A nanobody against a Streptomyces ANTAR domain-containing protein

The target, an ANTAR domain-containing protein from Streptomyces: MTETSPAHRPGPARPALRLVSFLSVELGRQLALLREENRQLRRALDSRSDIDQALGMIMALAPCGRRPAWRALVDISQHTNTKVRTVARLLVEAGEQRVPAPYRRALHRALSRARTG

The starting nanobody, numbered sequentially rather than by an antibody scheme: QVQLVESGGGLVQPRGSLRLSCAASGFTSDIYMTSWYRQAPGKEREMVSTIYSENSKTNYSDSVKGRFTISRDNAKNTVYLHMNSLKPEDTAVYYCNANLMYGEPWGQGTQVTVSS

A model of the two together, with the target as the first chain:
């Protein structure tokens, strides 16, 4: 008597292959998320020195406290359409007198406002 | 820490409209500026619009000026991008970016596809 057995059927290898493919895609997604978070953290660390130095400069020049100094950095940022980290870098370079005129004008305005705060 | 979640992307017909949302959580009071960026396949990520937290001053790239509007809802800690008169060239992944004293976190992005 012949046994008819369709040996061809989706076996554990097919479900296991689908699981491996899913896990590979999910692992790739998790790695991308971690790489992005790492990049964001490294950028924050790289810019910290410039921002802290610029805050100290403003605190001394106005003079003013730390909160008004931060508000001054943000004020310069919005009047020049330039991120604070870039404003901070330009201000640090001001001791070398390389700050472009639009930023010098924005700085004068911001320092005047910070003294009254 | 600040986390950003974008939503509202999808498939839309040319000249259609969409509203994207960027919900922020965590220490959201430290955000001084929020931005929308986009990246089309094979192109560099580009700024679309920015809004400042204190005075709501806004900026737009030339390619979207007059068609897109950025706004914020402080009660919901959410920044919106209202996109009108959409064109096939607006097809991209749209990313939200927040700027703090220390840190510039990004969201994961939301796909906008304008059919051609």
């Amino acid at each position: 008597m012949t046994e008819t057995s369709p040996a061809h059927r989706p076996g554990p290898a097919r479900p296991a292959l689908r699981l491996v493919s899913f896990l590979s895609v999910e692992l790739g997604r998790q790695l991308a998320l971690l790489r992005e978070e790492n990049r964001q953290l490294r950028r924050a660390l790289d810019s910290r020195s410039d921002i802290d130095q610029a805050l100290g400069m403003i605190m001394a020049l106005a003079p003013c406290g730390r909160r008004p100094a931060w508000r001054a950095l943000v004020d310069i940022s919005q009047h020049t359409n330039t991120k604070v980290r870039t404003v901070a870098r330009l201000l640090v370079e001001a001791g070398e007198q390389r700050v472009p005129a639009p930023y010098r004008r924005a700085l004068h305005r911001a320092l005047s406002r910070a003294r009254t705060g | 820490q600040v986390q950003l979640v974008e939503s509202g992307g999808g498939l839309v017909q040319p000249r259609g409209s969409l509203r994207l949302s960027c919900a922020a959580s965590g220490f959201t009071s430290d955000i001084y500026m929020t931005s929308w960026y986009r990246q089309a396949p094979g192109k560099e990520r580009e700024m679309v619009s920015t809004i400042y937290s204190e005075n709501s001053k806004t900026n737009y790239s030339d390619s979207v000026k007059g068609r897109f509007t950025i706004s914020r809802d402080n009660a919901k800690n959410t920044v919106y991008l209202h996109m009108n008169s959409l064109k096939p060239e607006d097809t991209a992944v749209y990313y939200c970016n927040a700027n703090l004293m220390y840190g510039e976190p990004w969201g994961q992005g939301t796909q906008v596809t304008v059919s051609s």

The site on the target comprised helical residues, including R48, I51, D52, R66, W70, V74, S77, Q78, V84 and R85, and the loop residues N81, T82 and K83. All structures and binding outcomes here were computed predictions, not assay measurements. Each candidate added nanobody mutations to the parent, the best design up to that point.

We began with K57G+L100Q+P105G, which left predicted affinity about the same. In CDR2, glycine gave up K57's packing and backbone hydrogen bond with target Q78, while the CDR3 mutations removed only glancing contacts. Nanobody N99 gained a hydrogen bond to target R85, perhaps compensating.

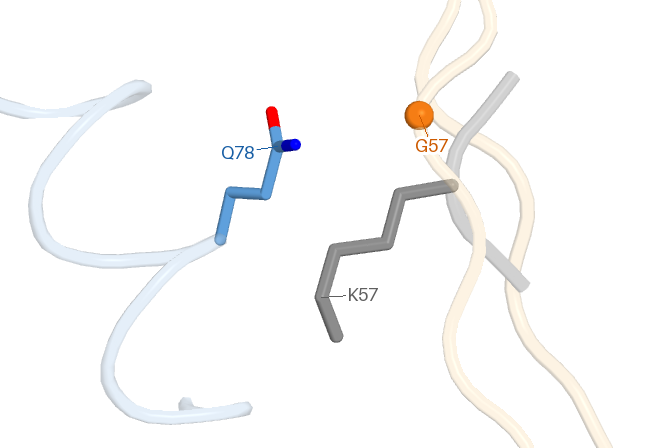
K57G beside target Q78, with the old side chain gray, the new one orange and target residues blue. Only one of the repeated predictions is pictured each time, with dashes for its possible hydrogen bonds; the text follows the consensus of the predictions, so the two can differ.

Y32F+Y52N+Y102L was predicted to diminish binding sharply, and gave no reliable pose. The parent's Y32, in CDR1, lay against target W70, V74 and V84 and hydrogen-bonded to the V84 backbone. Its Y52 hydrogen-bonded to target S77, and its Y102 to target D52 and R66. Removing these tyrosine hydroxyls together probably cost important polar anchors.

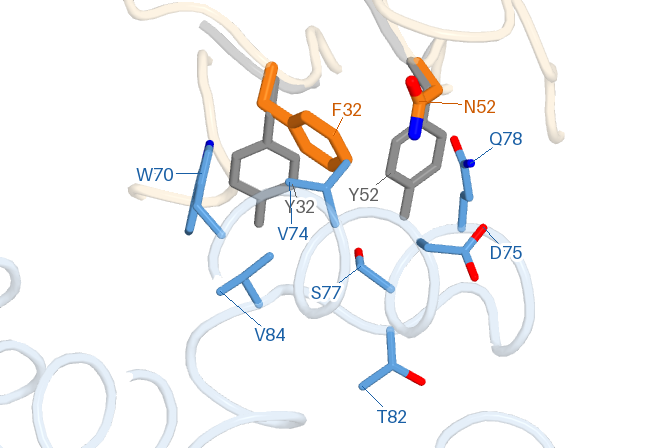
Y32F and Y52N laid onto the parent's pose, near target W70, V74, S77, Q78 and V84.

With N55G+K57R+N99L, predicted affinity decreased greatly, and the placement became uncertain. Nanobody N55 and K57 had both hydrogen-bonded to target Q78, while N99 in CDR3 had rested against target K83. Leucine may have been a poor neighbor for that charged residue.

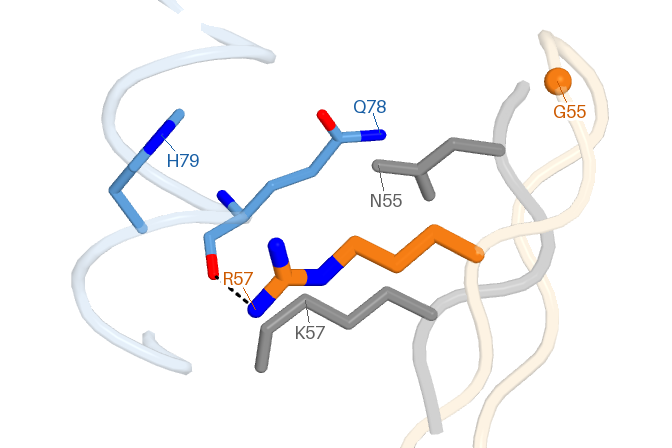
K57R and N55G near target Q78 and H79.

Y32A+K57D+N99D also brought a large decrease in predicted affinity, with no dependable pose. Alanine removed the ring that had covered the target's hydrophobic W70, V74 and V84, a plausible cost, though the new aspartates could have contributed.

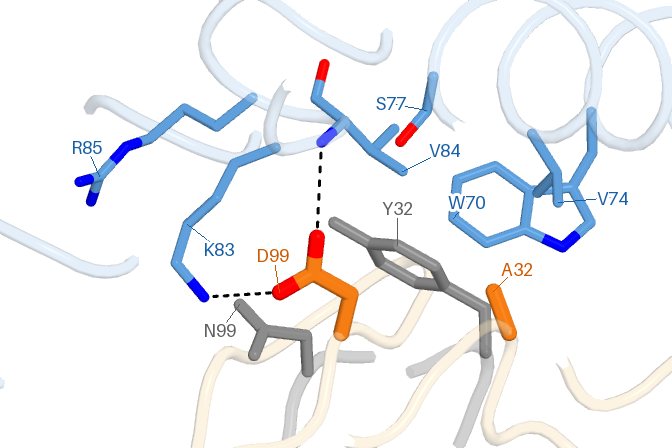
Y32A and N99D near target W70, V74, K83 and V84.

S29D+E54T+S56G made no appreciable difference to predicted binding. Nanobody positions 29 and 56 had no lasting contact before or after. Where E54 had only brushed target R71, threonine touched target V74 and hydrogen-bonded to Q78, without a net benefit.

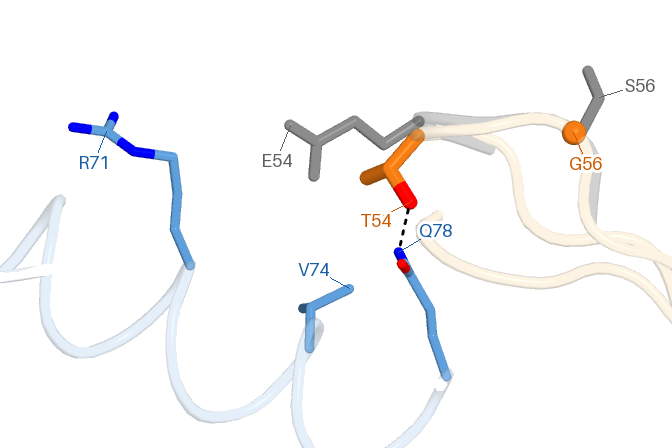
E54T and S56G near target R71, V74 and Q78.

For E54D+N55Y+Y102N, predicted affinity decreased, and the pose was unreliable. The parent's Y102 had lain against target R48, I51 and D52, and asparagine probably lacked the reach and surface to replace it. That loss could have masked any effect of the CDR2 mutations.

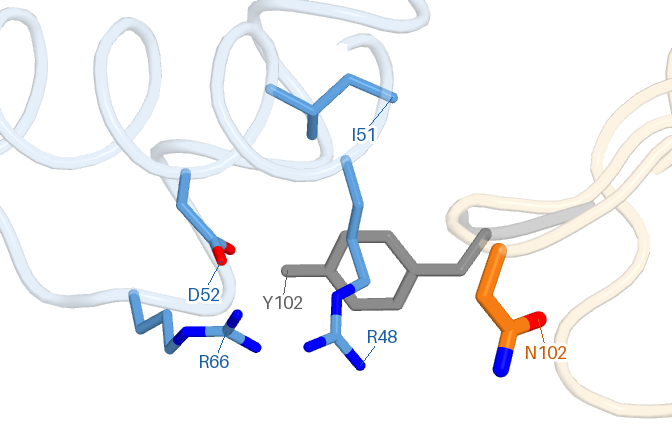
Y102N near target R48, I51, D52 and R66.

Y52P+N55S+E104G was predicted to diminish binding greatly, leaving no trustworthy pose. Proline removed the ring that had met target S77 and Q78, and may have distorted CDR2. Glycine removed the CDR3 carboxylate that had formed salt bridges with target K83 and R85.

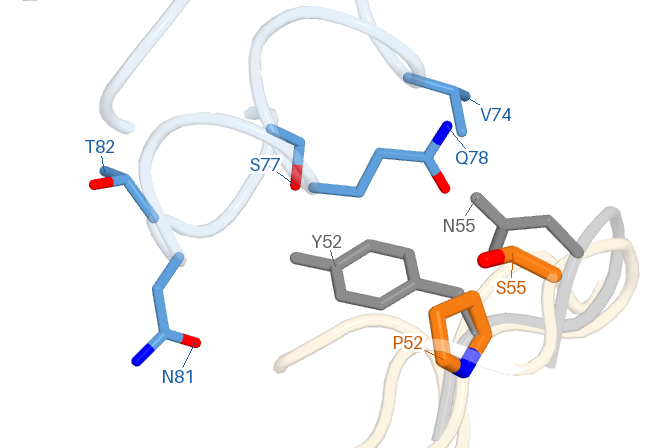
Y52P and N55S laid onto the parent's pose, near target S77, Q78 and N81.

Predicted affinity decreased steeply with Y32W+N55T+M101N, which could not be placed reliably. Nanobody Y32 and M101 had both leaned on target W70. Tryptophan may have been too bulky there and asparagine too polar, while threonine may have lost the hydrogen bond to target Q78.

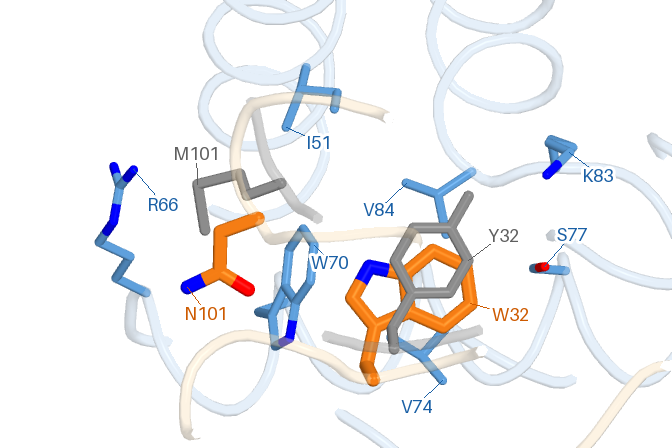
Y32W and M101N near target W70, V74 and V84.

T50F+L100K+G103S left predicted affinity essentially unchanged. Phenylalanine in CDR2 settled against target N81, which threonine had hardly reached, and the new CDR3 residues made no lasting contact. Nanobody K57 replaced N59 as a hydrogen-bond partner of N81, while contacts with target Q78 thinned, so gains and losses may have cancelled.

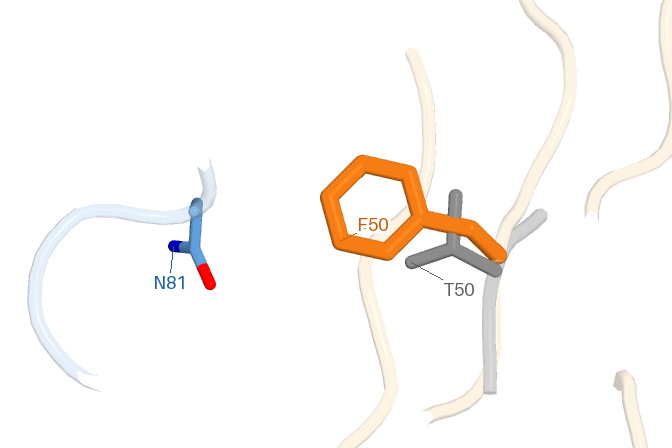
T50F beside target N81.

Y52W+S53I+N55Y was predicted to boost binding, and became the parent. Tryptophan kept a hydrogen bond to target S77, though not the one to its backbone, and extended the packing from S77 and Q78 to N81. Tyrosine traded a hydrogen bond to target Q78 for packing across V74, D75 and Q78. Nanobody I53 made no lasting contact, and K57 took over from N59 in hydrogen-bonding to target N81. Broader aromatic coverage of the helix plausibly helped, though no mutation was tested alone.

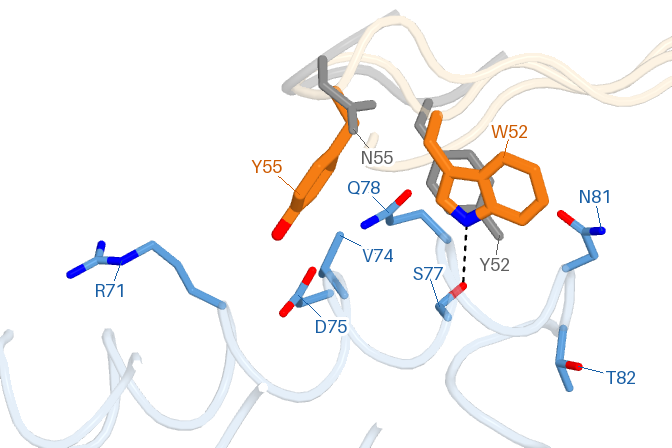
Y52W and N55Y near target V74, D75, S77, Q78 and N81.

On this parent, Y55N+N99D+M101E decreased predicted affinity greatly. Asparagine regained the hydrogen bond to target Q78 but left V74 and D75. Nanobody D99 formed a salt bridge with target K83, and E101 with target R48 and R66. However, E101 also approached the like-charged target D52, and nanobody Y102 lost its hydrogen bond to D52 and its packing on I51. The new ion pairs apparently could not repay those losses.

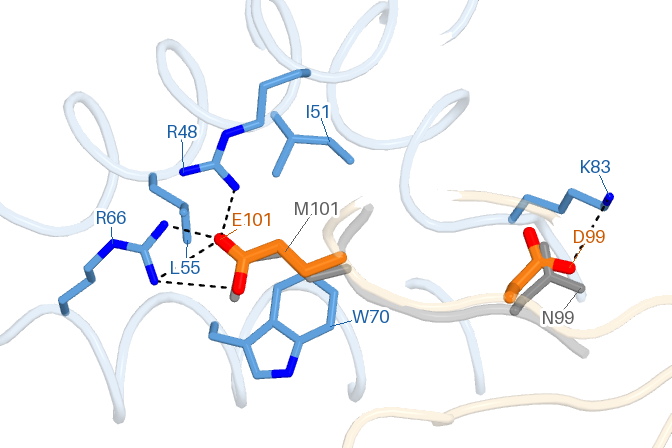
M101E and N99D near target R48, R66, W70 and K83.

N59L+N99Y+E104I was predicted to diminish binding severely, with no credible pose. The parent's N59 had touched target N81, its N99 target K83, and its E104 both K83 and R85. Greasier side chains probably suited this polar, positive patch poorly, and isoleucine could form no salt bridge.

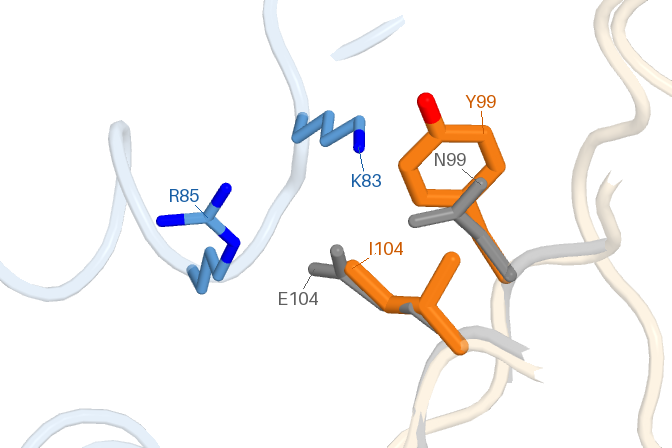
E104I and N99Y laid onto the parent's pose, near target K83 and R85.

Y55N+N99D+L100Y produced a large decrease in predicted affinity. Nanobody N55 now only grazed target Q78, and Y100, like the leucine before it, hardly reached target W70. Although nanobody D99 and N97 formed polar contacts with target K83, Y102 lost its packing on target R48 and I51 and its hydrogen bond to D52. Both CDR2 and CDR3 seemed to have loosened.

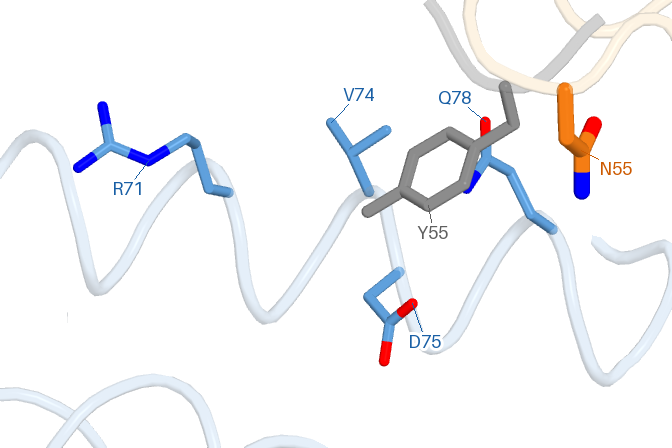
Y55N near target V74, D75 and Q78.

With Y32R+Y55R+Y102L, predicted affinity again decreased sharply, and no convincing pose emerged. The arginines replaced rings that had shared target V74, probably placing charge against hydrophobic surface. Leucine could not reproduce the hydrogen bonds to target D52 and R66.

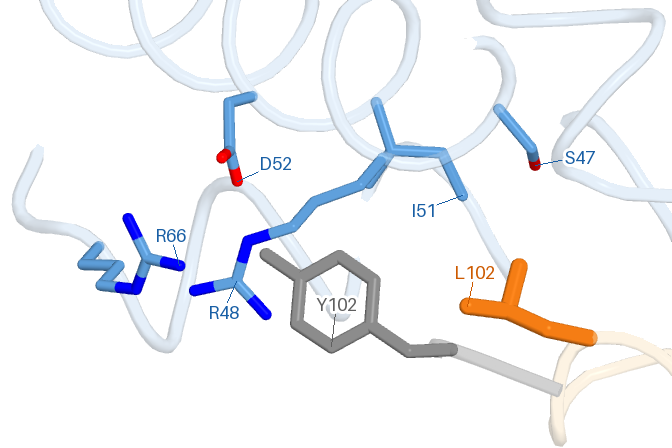
Y102L laid onto the parent's pose, near target R48, I51, D52 and R66.

I53T+Y55N+L100A was predicted to diminish binding greatly, and its placement was uncertain. The parent's I53 and L100 had made little or no contact, so losing the tyrosine over target V74, D75 and Q78 was the most visible suspect. Effects on loop shape remained possible.

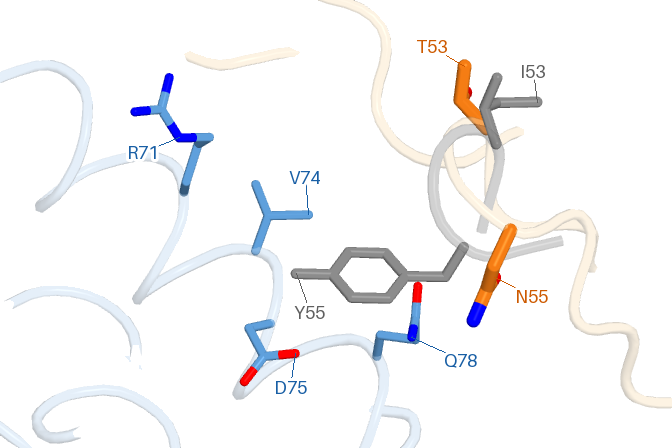
Y55N and I53T near target V74, D75 and Q78.

A steep decrease in predicted affinity followed Y55N+N97Q+E104P, again without a reliable pose. Nanobody N97 had only skimmed target K83. Besides the loss of the CDR2 ring, proline eliminated the charge that paired with target K83 and R85, and may have bent CDR3.

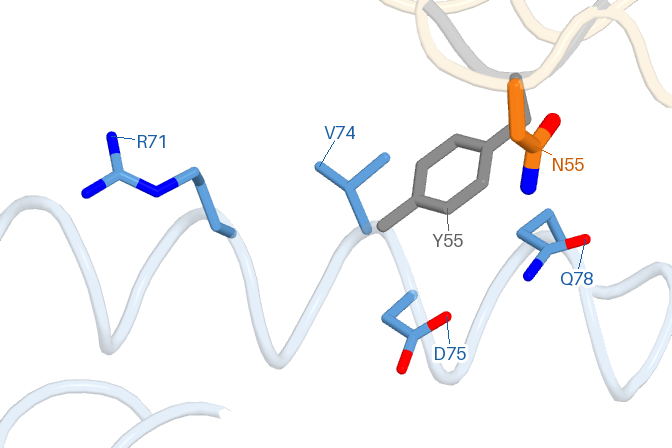
Y55N laid onto the parent's pose, near target V74, D75 and Q78.

M33Y+Y102F+E104D was predicted to diminish binding markedly, leaving the pose in doubt. Phenylalanine lacked the hydroxyl for target D52 and R66, aspartate shortened the reach toward target K83 and R85, and tyrosine added bulk where CDR1 had met K83. Even the conservative CDR3 swaps may have upset a precise fit.

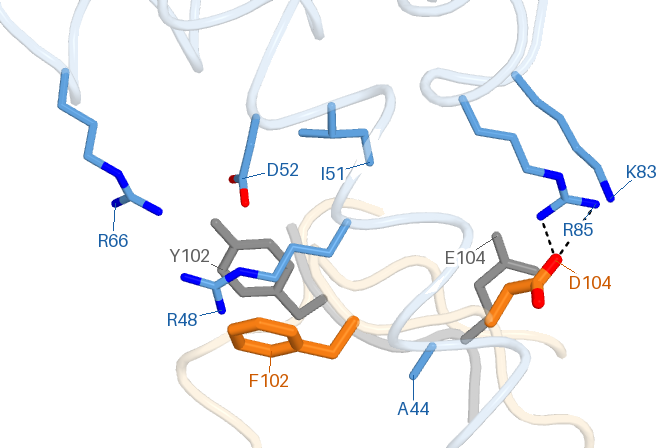
Y102F and E104D near target D52, R66, K83 and R85.

For E54W+Y55N+N99D, predicted affinity decreased greatly. Tryptophan created packing on target R71 and V74, asparagine hydrogen-bonded to target Q78, and aspartate paired with target K83, while nanobody E104 lost its packing on K83. These contacts did not explain so large a drop, although Y55N and N99D had each appeared only in unfavorable candidates.

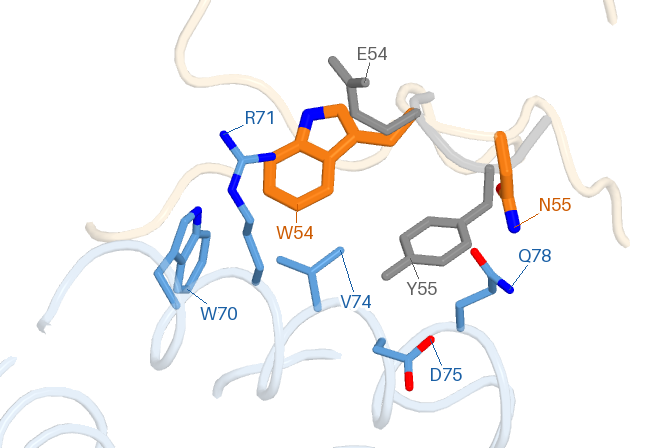
Y55N and E54W near target R71, V74, D75 and Q78.

E54S+S56G+G103E increased predicted affinity and was carried forward. None of these nanobody positions made lasting contact before or after, and E104 lost its packing on target K83 while keeping its salt bridges. The contacts offered no explanation, though altered loop shape or charge distribution could have mattered.

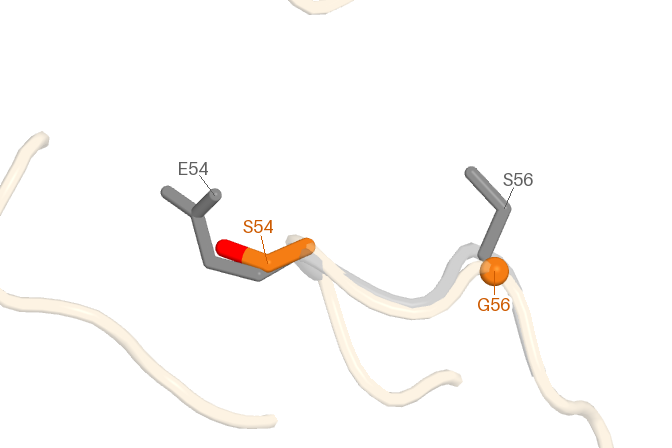
E54S and S56G, with no target residue close enough to be drawn.

That candidate was the best overall, carrying Y52W+S53I+E54S+N55Y+S56G+G103E. Its predicted binding was far stronger than that of the starting nanobody, and its interface was modelled with moderate confidence.

The final sequence: QVQLVESGGGLVQPRGSLRLSCAASGFTSDIYMTSWYRQAPGKEREMVSTIWISYGKTNYSDSVKGRFTISRDNAKNTVYLHMNSLKPEDTAVYYCNANLMYEEPWGQGTQVTVSS

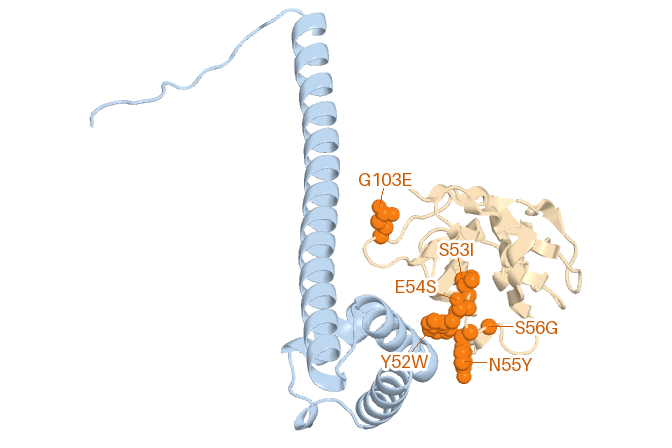
The whole final complex, with the target pale blue, the nanobody pale orange and side chains that differ from the start as orange spheres.

Since mutations always came in groups, the preference at any one position remained an inference. The predictions favored nanobody Y32 over the target's W70, V74 and V84, with M101 also on W70. They favored Y102, offering a ring to target R48 and I51 and a hydroxyl to D52 and R66. At target K83 and R85, they favored the long acidic E104, with M33 and the small, neutral N99 beside K83. In CDR2, they favored aromatic W52 and Y55 around target S77 and Q78, with K57 and N59 reaching N81. Nanobody positions 54, 56 and 103 tolerated change.

The predictions argued against replacing nanobody Y32, Y102 or E104, even conservatively, and against returning Y55 to asparagine. They also discouraged acids at nanobody positions 99 and 101, where extra salt bridges appeared only alongside weaker predicted binding.